User: A tryptophan juts from a helix of my target, an acyl-CoA thioesterase from Neomegalonema. How does this minibinder meet it and the surface around it?

Target: MAYETKRRLAFGDADPSGAAYFPSYLHLLVGVVEEFFAELGWPWADLERDHGLILPTARIEVHFLRPGFPRDALTFRLKAAKVGANFLELRHEVRRGEDLLWAAEQTLVPASIETRRGAAWPEGLRLALERAQEA

Starting binder: SMTITIENEFTEDFDISDVPITVTIGDKTYEVSAVVIFDWDGKKLSKKVRKKHDDGRTLEAIISYDEYGQVLVDVYLYN

The predicted pose of the binder on its target:
Amino acid sequence: MAYETKRRLAFGDADPSGAAYFPSYLHLLVGVVEEFFAELGWPWADLERDHGLILPTARIEVHFLRPGFPRDALTFRLKAAKVGANFLELRHEVRRGEDLLWAAEQTLVPASIETRRGAAWPEGLRLALERAQEA
Amino acid sequence: SMTITIENEFTEDFDISDVPITVTIGDKTYEVSAVVIFDWDGKKLSKKVRKKHDDGRTLEAIISYDEYGQVLVDVYLYN
């Protein structure tokens, strides 16, 4: 089942000078992903504290289909597209009403602070991610 | 429409990433790369890189970490 949340686009007006300036939309996506993990019962602070894990983004590809404007009311949808033992592929959609503004594909890799290497998901989290994928 | 791709190549030890950033508009692709040292001690790292392309446009990226080790990138394309 897709996770959904709403945000108002609160950063910088659309750039009228013709410069292709993008708001820091990655900050918004990071927040949505963190909320997704928190909703599963696995907030990132607990992953770090209890499991020594952080979640680097190995890859993100963002498709900008329509412009967003300051104060737009945005719906963020996020789903687990693929769950591996040591990676997670996420898909994001950002809409204004029915209009799809942005779409993204993102790969997260858990990494151990202790070993400084990639790691497997804790089993409870892997199962939660798989259940979220199937729903 | 526009596509932005950010790819961190993590080695076995996650200490150093070559972070290529590409922006594609139609059939034009703009790129810039930075070598980013992953700060396991939680120090903030912000690095600005830019590259001017043969059409006169500049791709600029500001690369930073958040407190959970996410590499965050703000991207600007301008004349």
């Amino acid at each position: 089942m897709a996770y959904e949340t709403k945000r108002r686009l609160a950063f910088g007006d659309a750039d009228p000078s013709g410069a292709a300036y993008f708001p820091s939309y990655l900050h918004l996506l990071v927040g949505v992903v963190e909320e997704f993990f928190a909703e599963l019962g696995w907030p990132w602070a607990d992953l770090e504290r209890d499991h020594g894990l952080i979640l680097p983004t190995a890859r993100i590809e963002v498709h900008f289909l329509r412009p967003g404007f300051p104060r737009d009311a945005l719906t963020f949808r996020l789903k687990a597209a693929k769950v591996g033992a040591n990676f997670l592929e996420l898909r994001h959609e950002v809409r204004r009403g029915e209009d799809l503004l942005w779409a993204a594909e993102q790969t997260l890799v858990p990494a151990s602070i202790e070993t400084r290497r990639g790691a497997a998901w804790p089993e409870g989290l892997r199962l939660a991610l798989e259940r979220a994928q199937e729903a | 429409s526009m596509t932005i791709t950010i790819e961190n190549e993590f080695t076995e030890d996650f200490d150093i990433s070559d972070v290529p950033i590409t922006v594609t508009i139609g059939d034009k692709t703009y790129e810039v790369s930075a070598v980013v040292i992953f700060d396991w001690d939680g120090k903030k790292l912000s690095k600005k890189v830019r590259k001017k392309h043969d059409d006169g446009r500049t791709l600029e990226a500001i690369i930073s970490y958040d407190e959970y080790g996410q590499v965050l990138v703000d991207v600007y394309l301008y004349n």

Reply: That is the target's W44, which lies against binder Y68 and Q70. The binder's first strand pairs with target I60, V62 and F64, its sixth strand reaches A20, and aromatic loop residues cover I54 and P56. Every structure and outcome here is computed, not measured. Each trial is compared with the best design so far, called the parent sequence.

User: Is predicted binding stronger or weaker with V73N?

Reply: Much weaker. V73, on the binder's sixth strand, only grazes target L26, yet with asparagine the complex cannot be modelled confidently. Asparagine suits strands less well than valine, which may contribute.

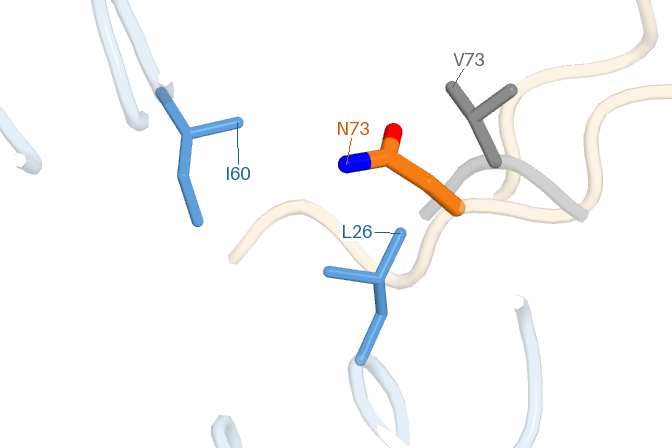
V73N with target L26 and I60, showing the old side chain in gray, the new in orange and target residues in blue. The close-ups each come from a single predicted structure, whose polar contacts are dashed; the text counts only contacts that most of the models share.

User: Where does W40D land relative to the parent sequence?

Reply: Below it in the predictions. This loop tryptophan rests against target I54, S112, I113 and R116, while aspartate finds no lasting contact. A small charged group probably cannot replace the ring's broad surface.

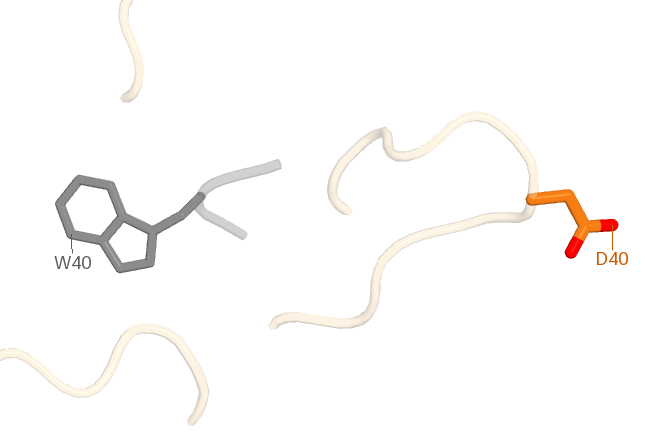
W40D, with the old binder laid onto the new pose and no target residue near enough to draw.

User: Is E12D likely to make the binder stickier?

Reply: No, it is predicted to be about unchanged. The loop glutamate skims target R116, R117 and G118, and the shorter aspartate still brushes both arginines with the same charge.

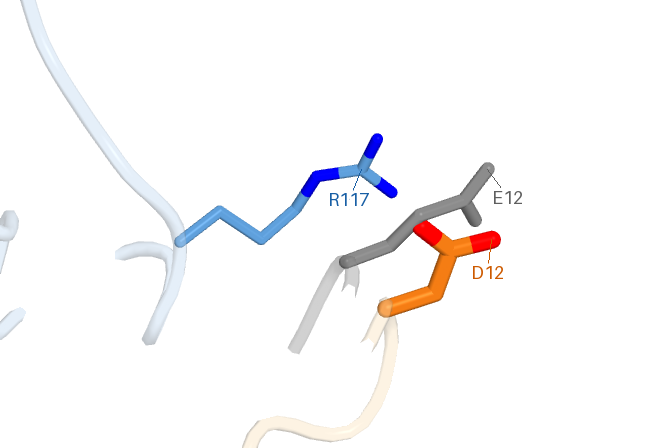
E12D beside target R117.

User: Stronger or weaker with Q70N?

Reply: Far weaker, by prediction. Besides meeting target W44, this sixth-strand glutamine hydrogen-bonds to T57 and the backbone of L55. Asparagine leaves the binder's placement uncertain, perhaps because its shorter side chain cannot reach those partners.

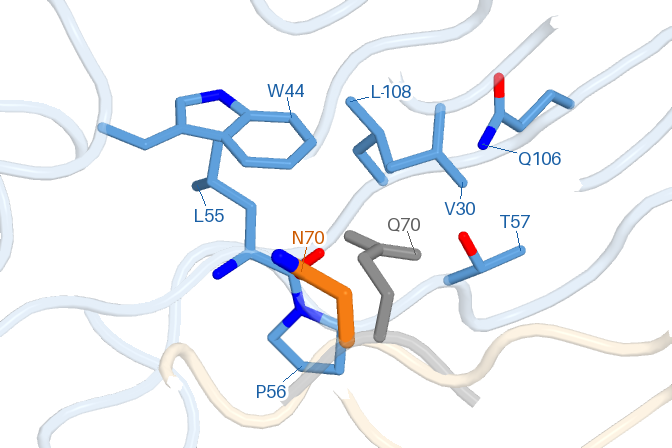
Q70N among target residues including W44, L55, T57 and Q106.

User: Where does L77Q land?

Reply: It is predicted far below the parent sequence. L77, in the sixth strand, makes a backbone hydrogen bond with target A20, and the variant has no reliable bound arrangement. Glutamine has the same backbone, so that contact does not explain the drop.

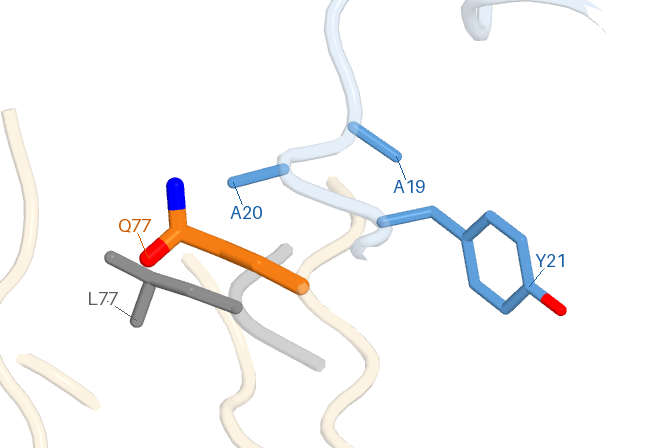
L77Q laid onto the earlier design's pose, with target A19, A20 and Y21.

User: Would D66G make it stickier?

Reply: No, it is expected to be less sticky. D66, on the binder's fifth strand, lightly meets target V30 and W44. With glycine the docking becomes doubtful, possibly because added flexibility unsettles the turn carrying binder Y68.

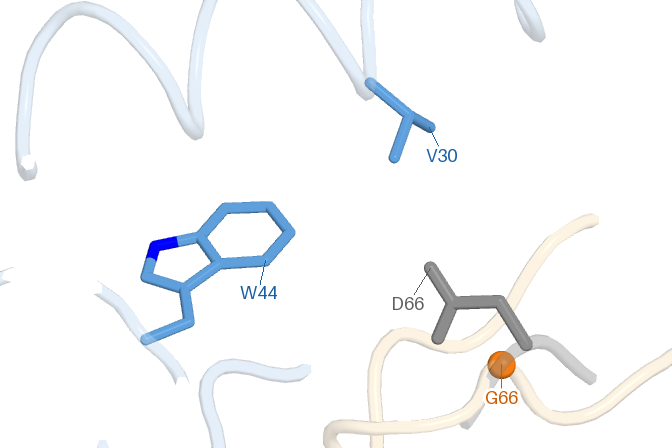
D66G with target V30 and W44.

User: Which word fits N8P, stronger or weaker?

Reply: Stronger, as modelled, so N8P joins the parent sequence. The loop asparagine hydrogen-bonds to the backbone of target T57 and A58, whereas proline only brushes them and R59. Elsewhere, binder E7 gains a salt bridge to target R59, and binder S1 and Y68 reach target L65 and E48 respectively, though binder F14 leaves target G118. Proline may stiffen the loop in a shape worth more than the lost bonds.

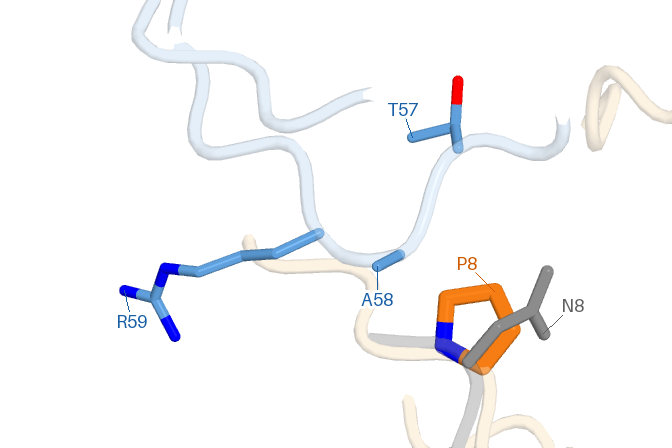
N8P with target T57, A58 and R59.

User: How does I6L compare with that parent sequence?

Reply: It falls far below in the predictions. I6, on the first strand, meets target I60 through both backbone and side chain. Leucine gives no dependable fit despite its equal size, suggesting that isoleucine's strand-friendly branching near the backbone matters.

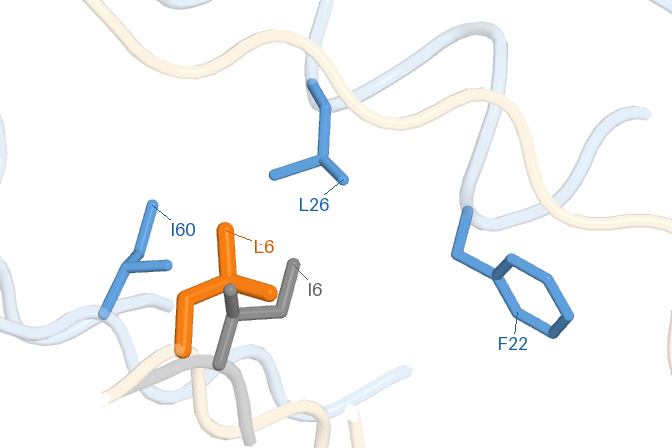
I6L with target F22, L26 and I60.

User: Is E7L likely to add stickiness?

Reply: No, a large loss is predicted. E7, just past the first strand, lies along target R59 and pairs with its charge. Leucine cannot form that salt bridge, a plausible reason the variant has no clear placement.

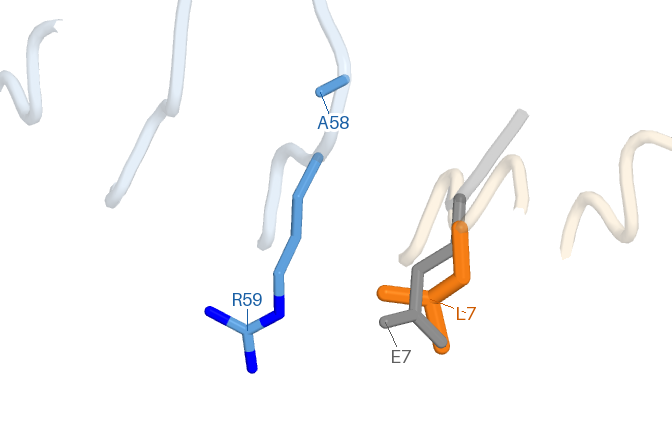
E7L with target A58 and R59.

User: Stronger or weaker for T3L?

Reply: Computed binding is much weaker. This first-strand threonine touches target E61 and hydrogen-bonds to H63. The leucine complex is uncertain, perhaps because these polar neighbours suit a small hydroxyl-bearing side chain better.

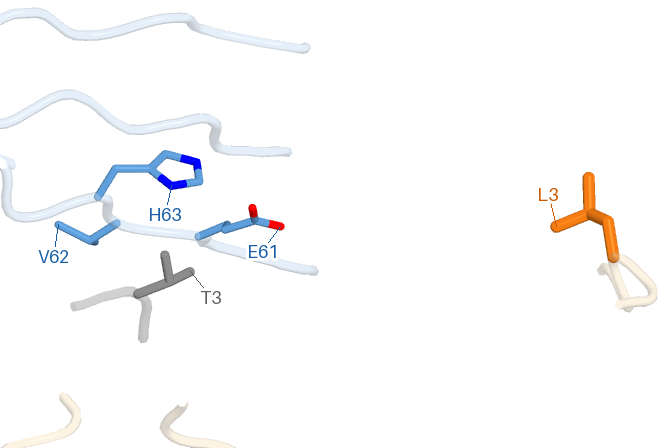
T3L laid onto the earlier design's pose, with target E61, V62 and H63.

User: Where does V73A land?

Reply: Far below the parent sequence, by prediction. As with asparagine, no trustworthy bound structure emerges. Valine's faint contact with target L26 does not account for so large an effect.

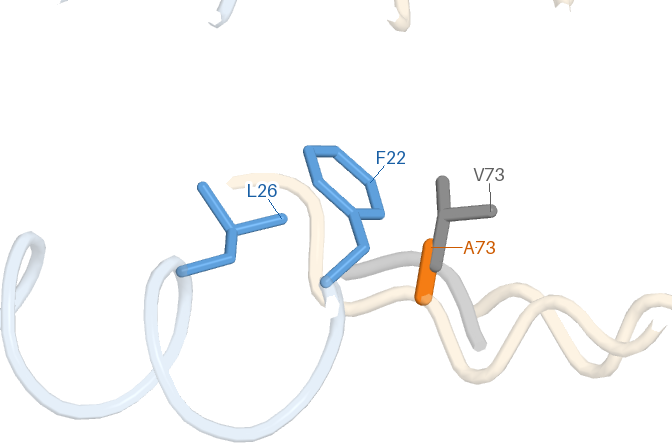
V73A with target F22 and L26.

User: Should I37E make the binder stickier?

Reply: Yes, it is predicted to be stickier, and I37E is carried forward. Neither residue at this third-strand position keeps contact with the target, but the binder's neighbouring F38 now reaches target P56. The benefit is presumably indirect.

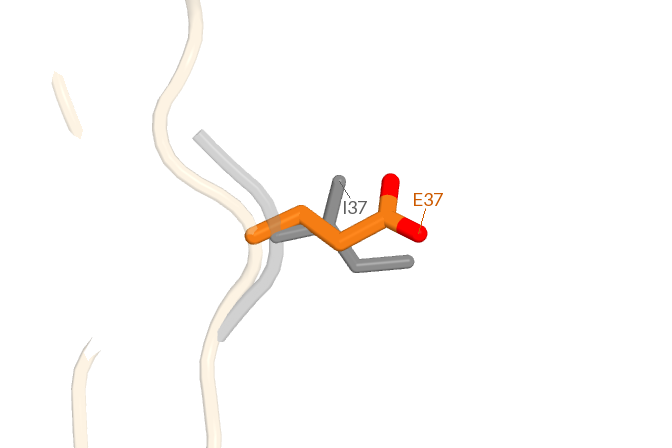
I37E, with no target residue near enough to draw.

User: And V73A on this parent sequence, stronger or weaker?

Reply: Neither; the predictions are about equal, and valine stays. Here V73's backbone hydrogen-bonds to target S24, while alanine just grazes L26. Binder L72 gains contact with target H27, but binder E12 loses a salt bridge to target R117, and binder F38 leaves target I54 and P56. Since only I37E separates the two V73A trials, tolerance here seems to depend on the rest of the binder.

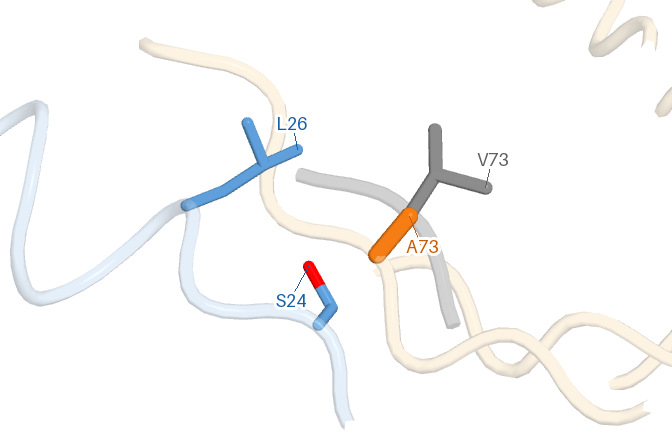
V73A with target S24 and L26.

User: Where does F10W fall?

Reply: Above the parent sequence as modelled, so it is kept. Both rings lie against target P56 from a binder loop, but tryptophan adds a hydrogen bond to the T57 backbone, plausibly through the ring NH that phenylalanine lacks. Binder G69 and Q70 gain hydrogen bonds to target T57 and Q106 respectively, and binder L72 meets target H27. Binder E12 loses its salt bridge to target R117, and binder F38 leaves P56.

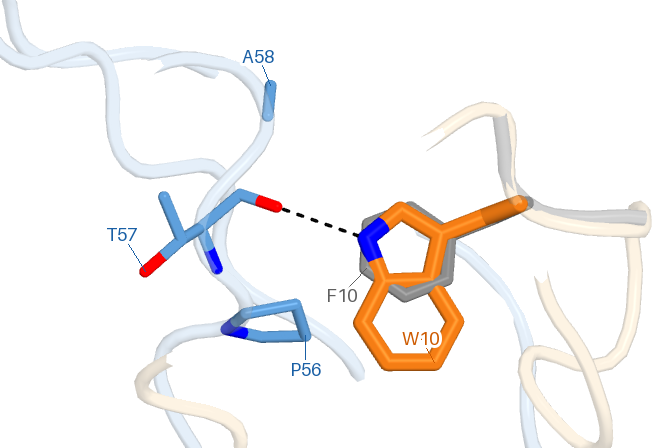
F10W with target P56, T57 and A58.

User: Is L72A likely to be stickier?

Reply: No, little change is expected, and leucine stays. This sixth-strand side chain sits against target L26 and H27. Alanine only skims L26, which binder V73 also stops pressing against, so this packing appears dispensable.

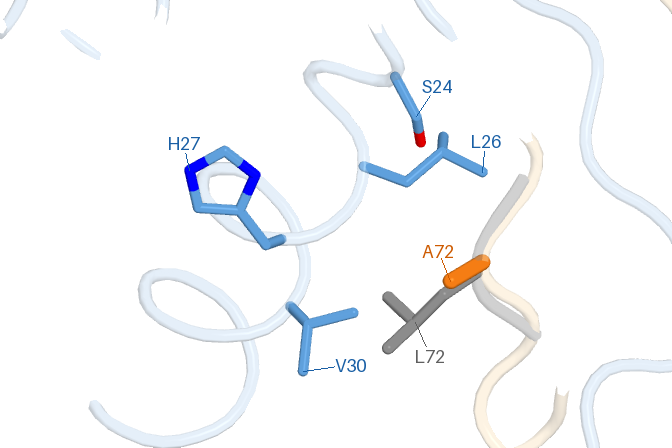
L72A with target S24, L26, H27 and V30.

User: Stronger or weaker with D74S?

Reply: About equal in prediction, so it is not adopted. The sixth-strand aspartate leans on target Y21, while serine lightly meets F22, P23 and S24. A small polar residue without the charge seems sufficient.

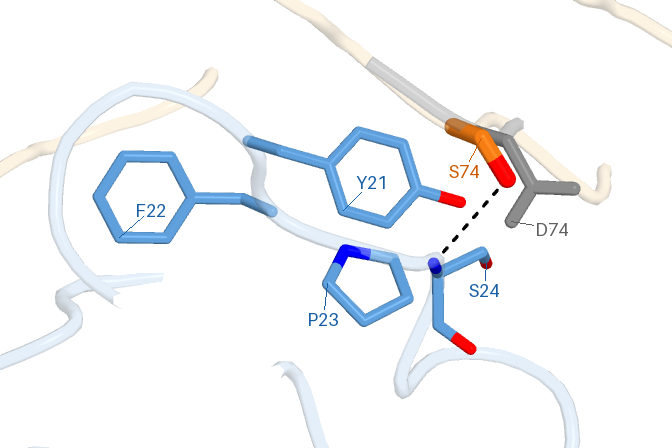
D74S with target Y21, F22, P23 and S24.

User: Where does L77M land?

Reply: On par in the predictions, leaving the parent sequence unchanged. Leucine's backbone bond to target A20 gives way to glancing contact with A19 and A20. Set beside glutamine's result, this suggests that a hydrophobic side chain matters more than that bond.

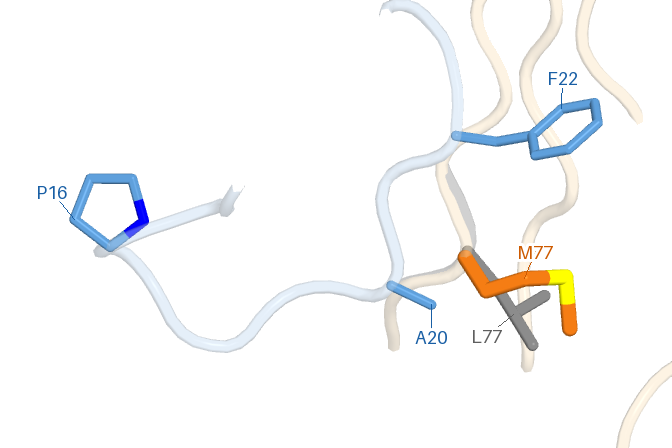
L77M with target P16, A20 and F22.

User: Would F14L make it stickier?

Reply: No, it is predicted to be less sticky. The loop phenylalanine nestles among target P56, V109, A111, R117 and G118, whereas leucine rests only against R116 and R117. Binder Y68 gains target A45, but binder W10 loses its bond to target T57, and binder D15 its salt bridge to target R116. The ring probably fills this hollow and steadies the whole loop.

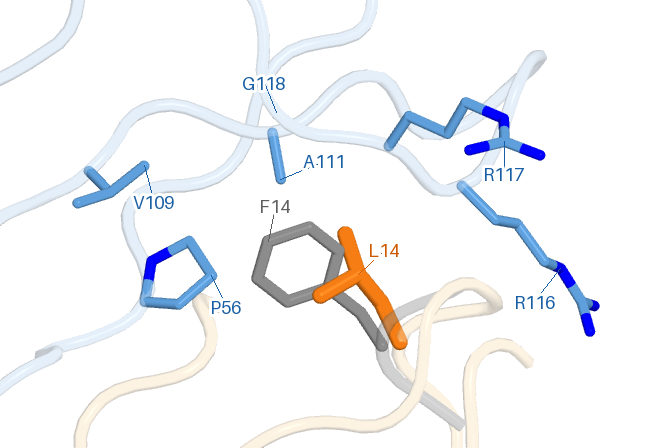
F14L with target P56, V109, A111, R116, R117 and G118.

User: Stronger or weaker with S1A?

Reply: Neither, as computed, so serine stays. At the binder's tip it brushes target F64 and L65. Alanine brushes only F64, and binder M2 loses contact with target F22, apparently at little cost.

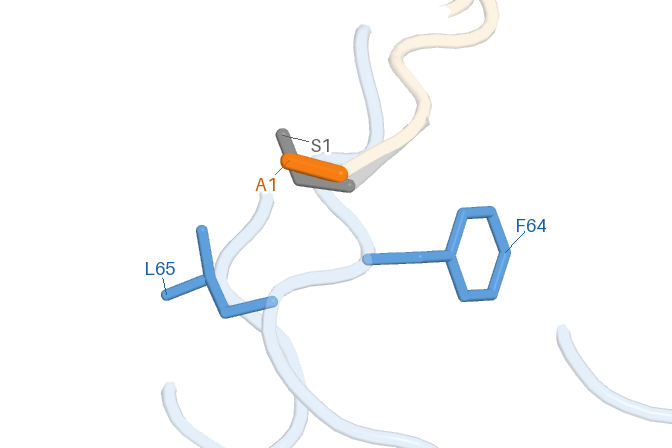
S1A with target F64 and L65.

User: Which design comes out best overall?

Reply: The one carrying N8P, F10W and I37E. It is predicted to bind far better than the start, with a confidently modelled interface.

Final binder: SMTITIEPEWTEDFDISDVPITVTIGDKTYEVSAVVEFDWDGKKLSKKVRKKHDDGRTLEAIISYDEYGQVLVDVYLYN

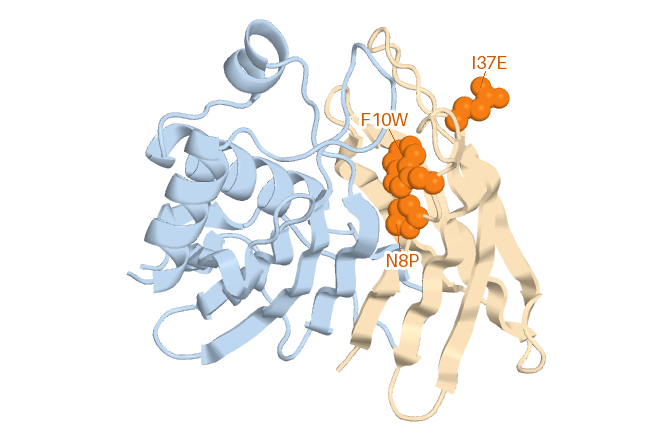
The final complex, with the target pale blue, the binder pale orange and side chains that differ from the start as orange spheres.

User: What does this target want from a binder?

Reply: The predictions favor a first strand paired along target I60 to F64, with branched, hydrophobic I6 against I60 and polar T3 bonding to H63. Just beyond, they favor an acidic binder E7 facing target R59, followed by proline at position 8.

They also favor large aromatics in the binder's loops: W10 and F14 around target P56, and W40 over target I54 and I113. On the sixth strand, position 70 does better with glutamine's reach beside target W44, and position 77 with leucine or methionine. Valine is the safest choice tried at 73, and glutamate is preferred at 37 although it makes no lasting target contact.

The edits to avoid, by these predictions, are shrinking binder F14 or W40, shortening Q70, making 77 polar, putting glycine at 66, or putting leucine at 3, 6 or 7. Binder positions 1, 12, 72 and 74 tolerate the smaller side chains tried.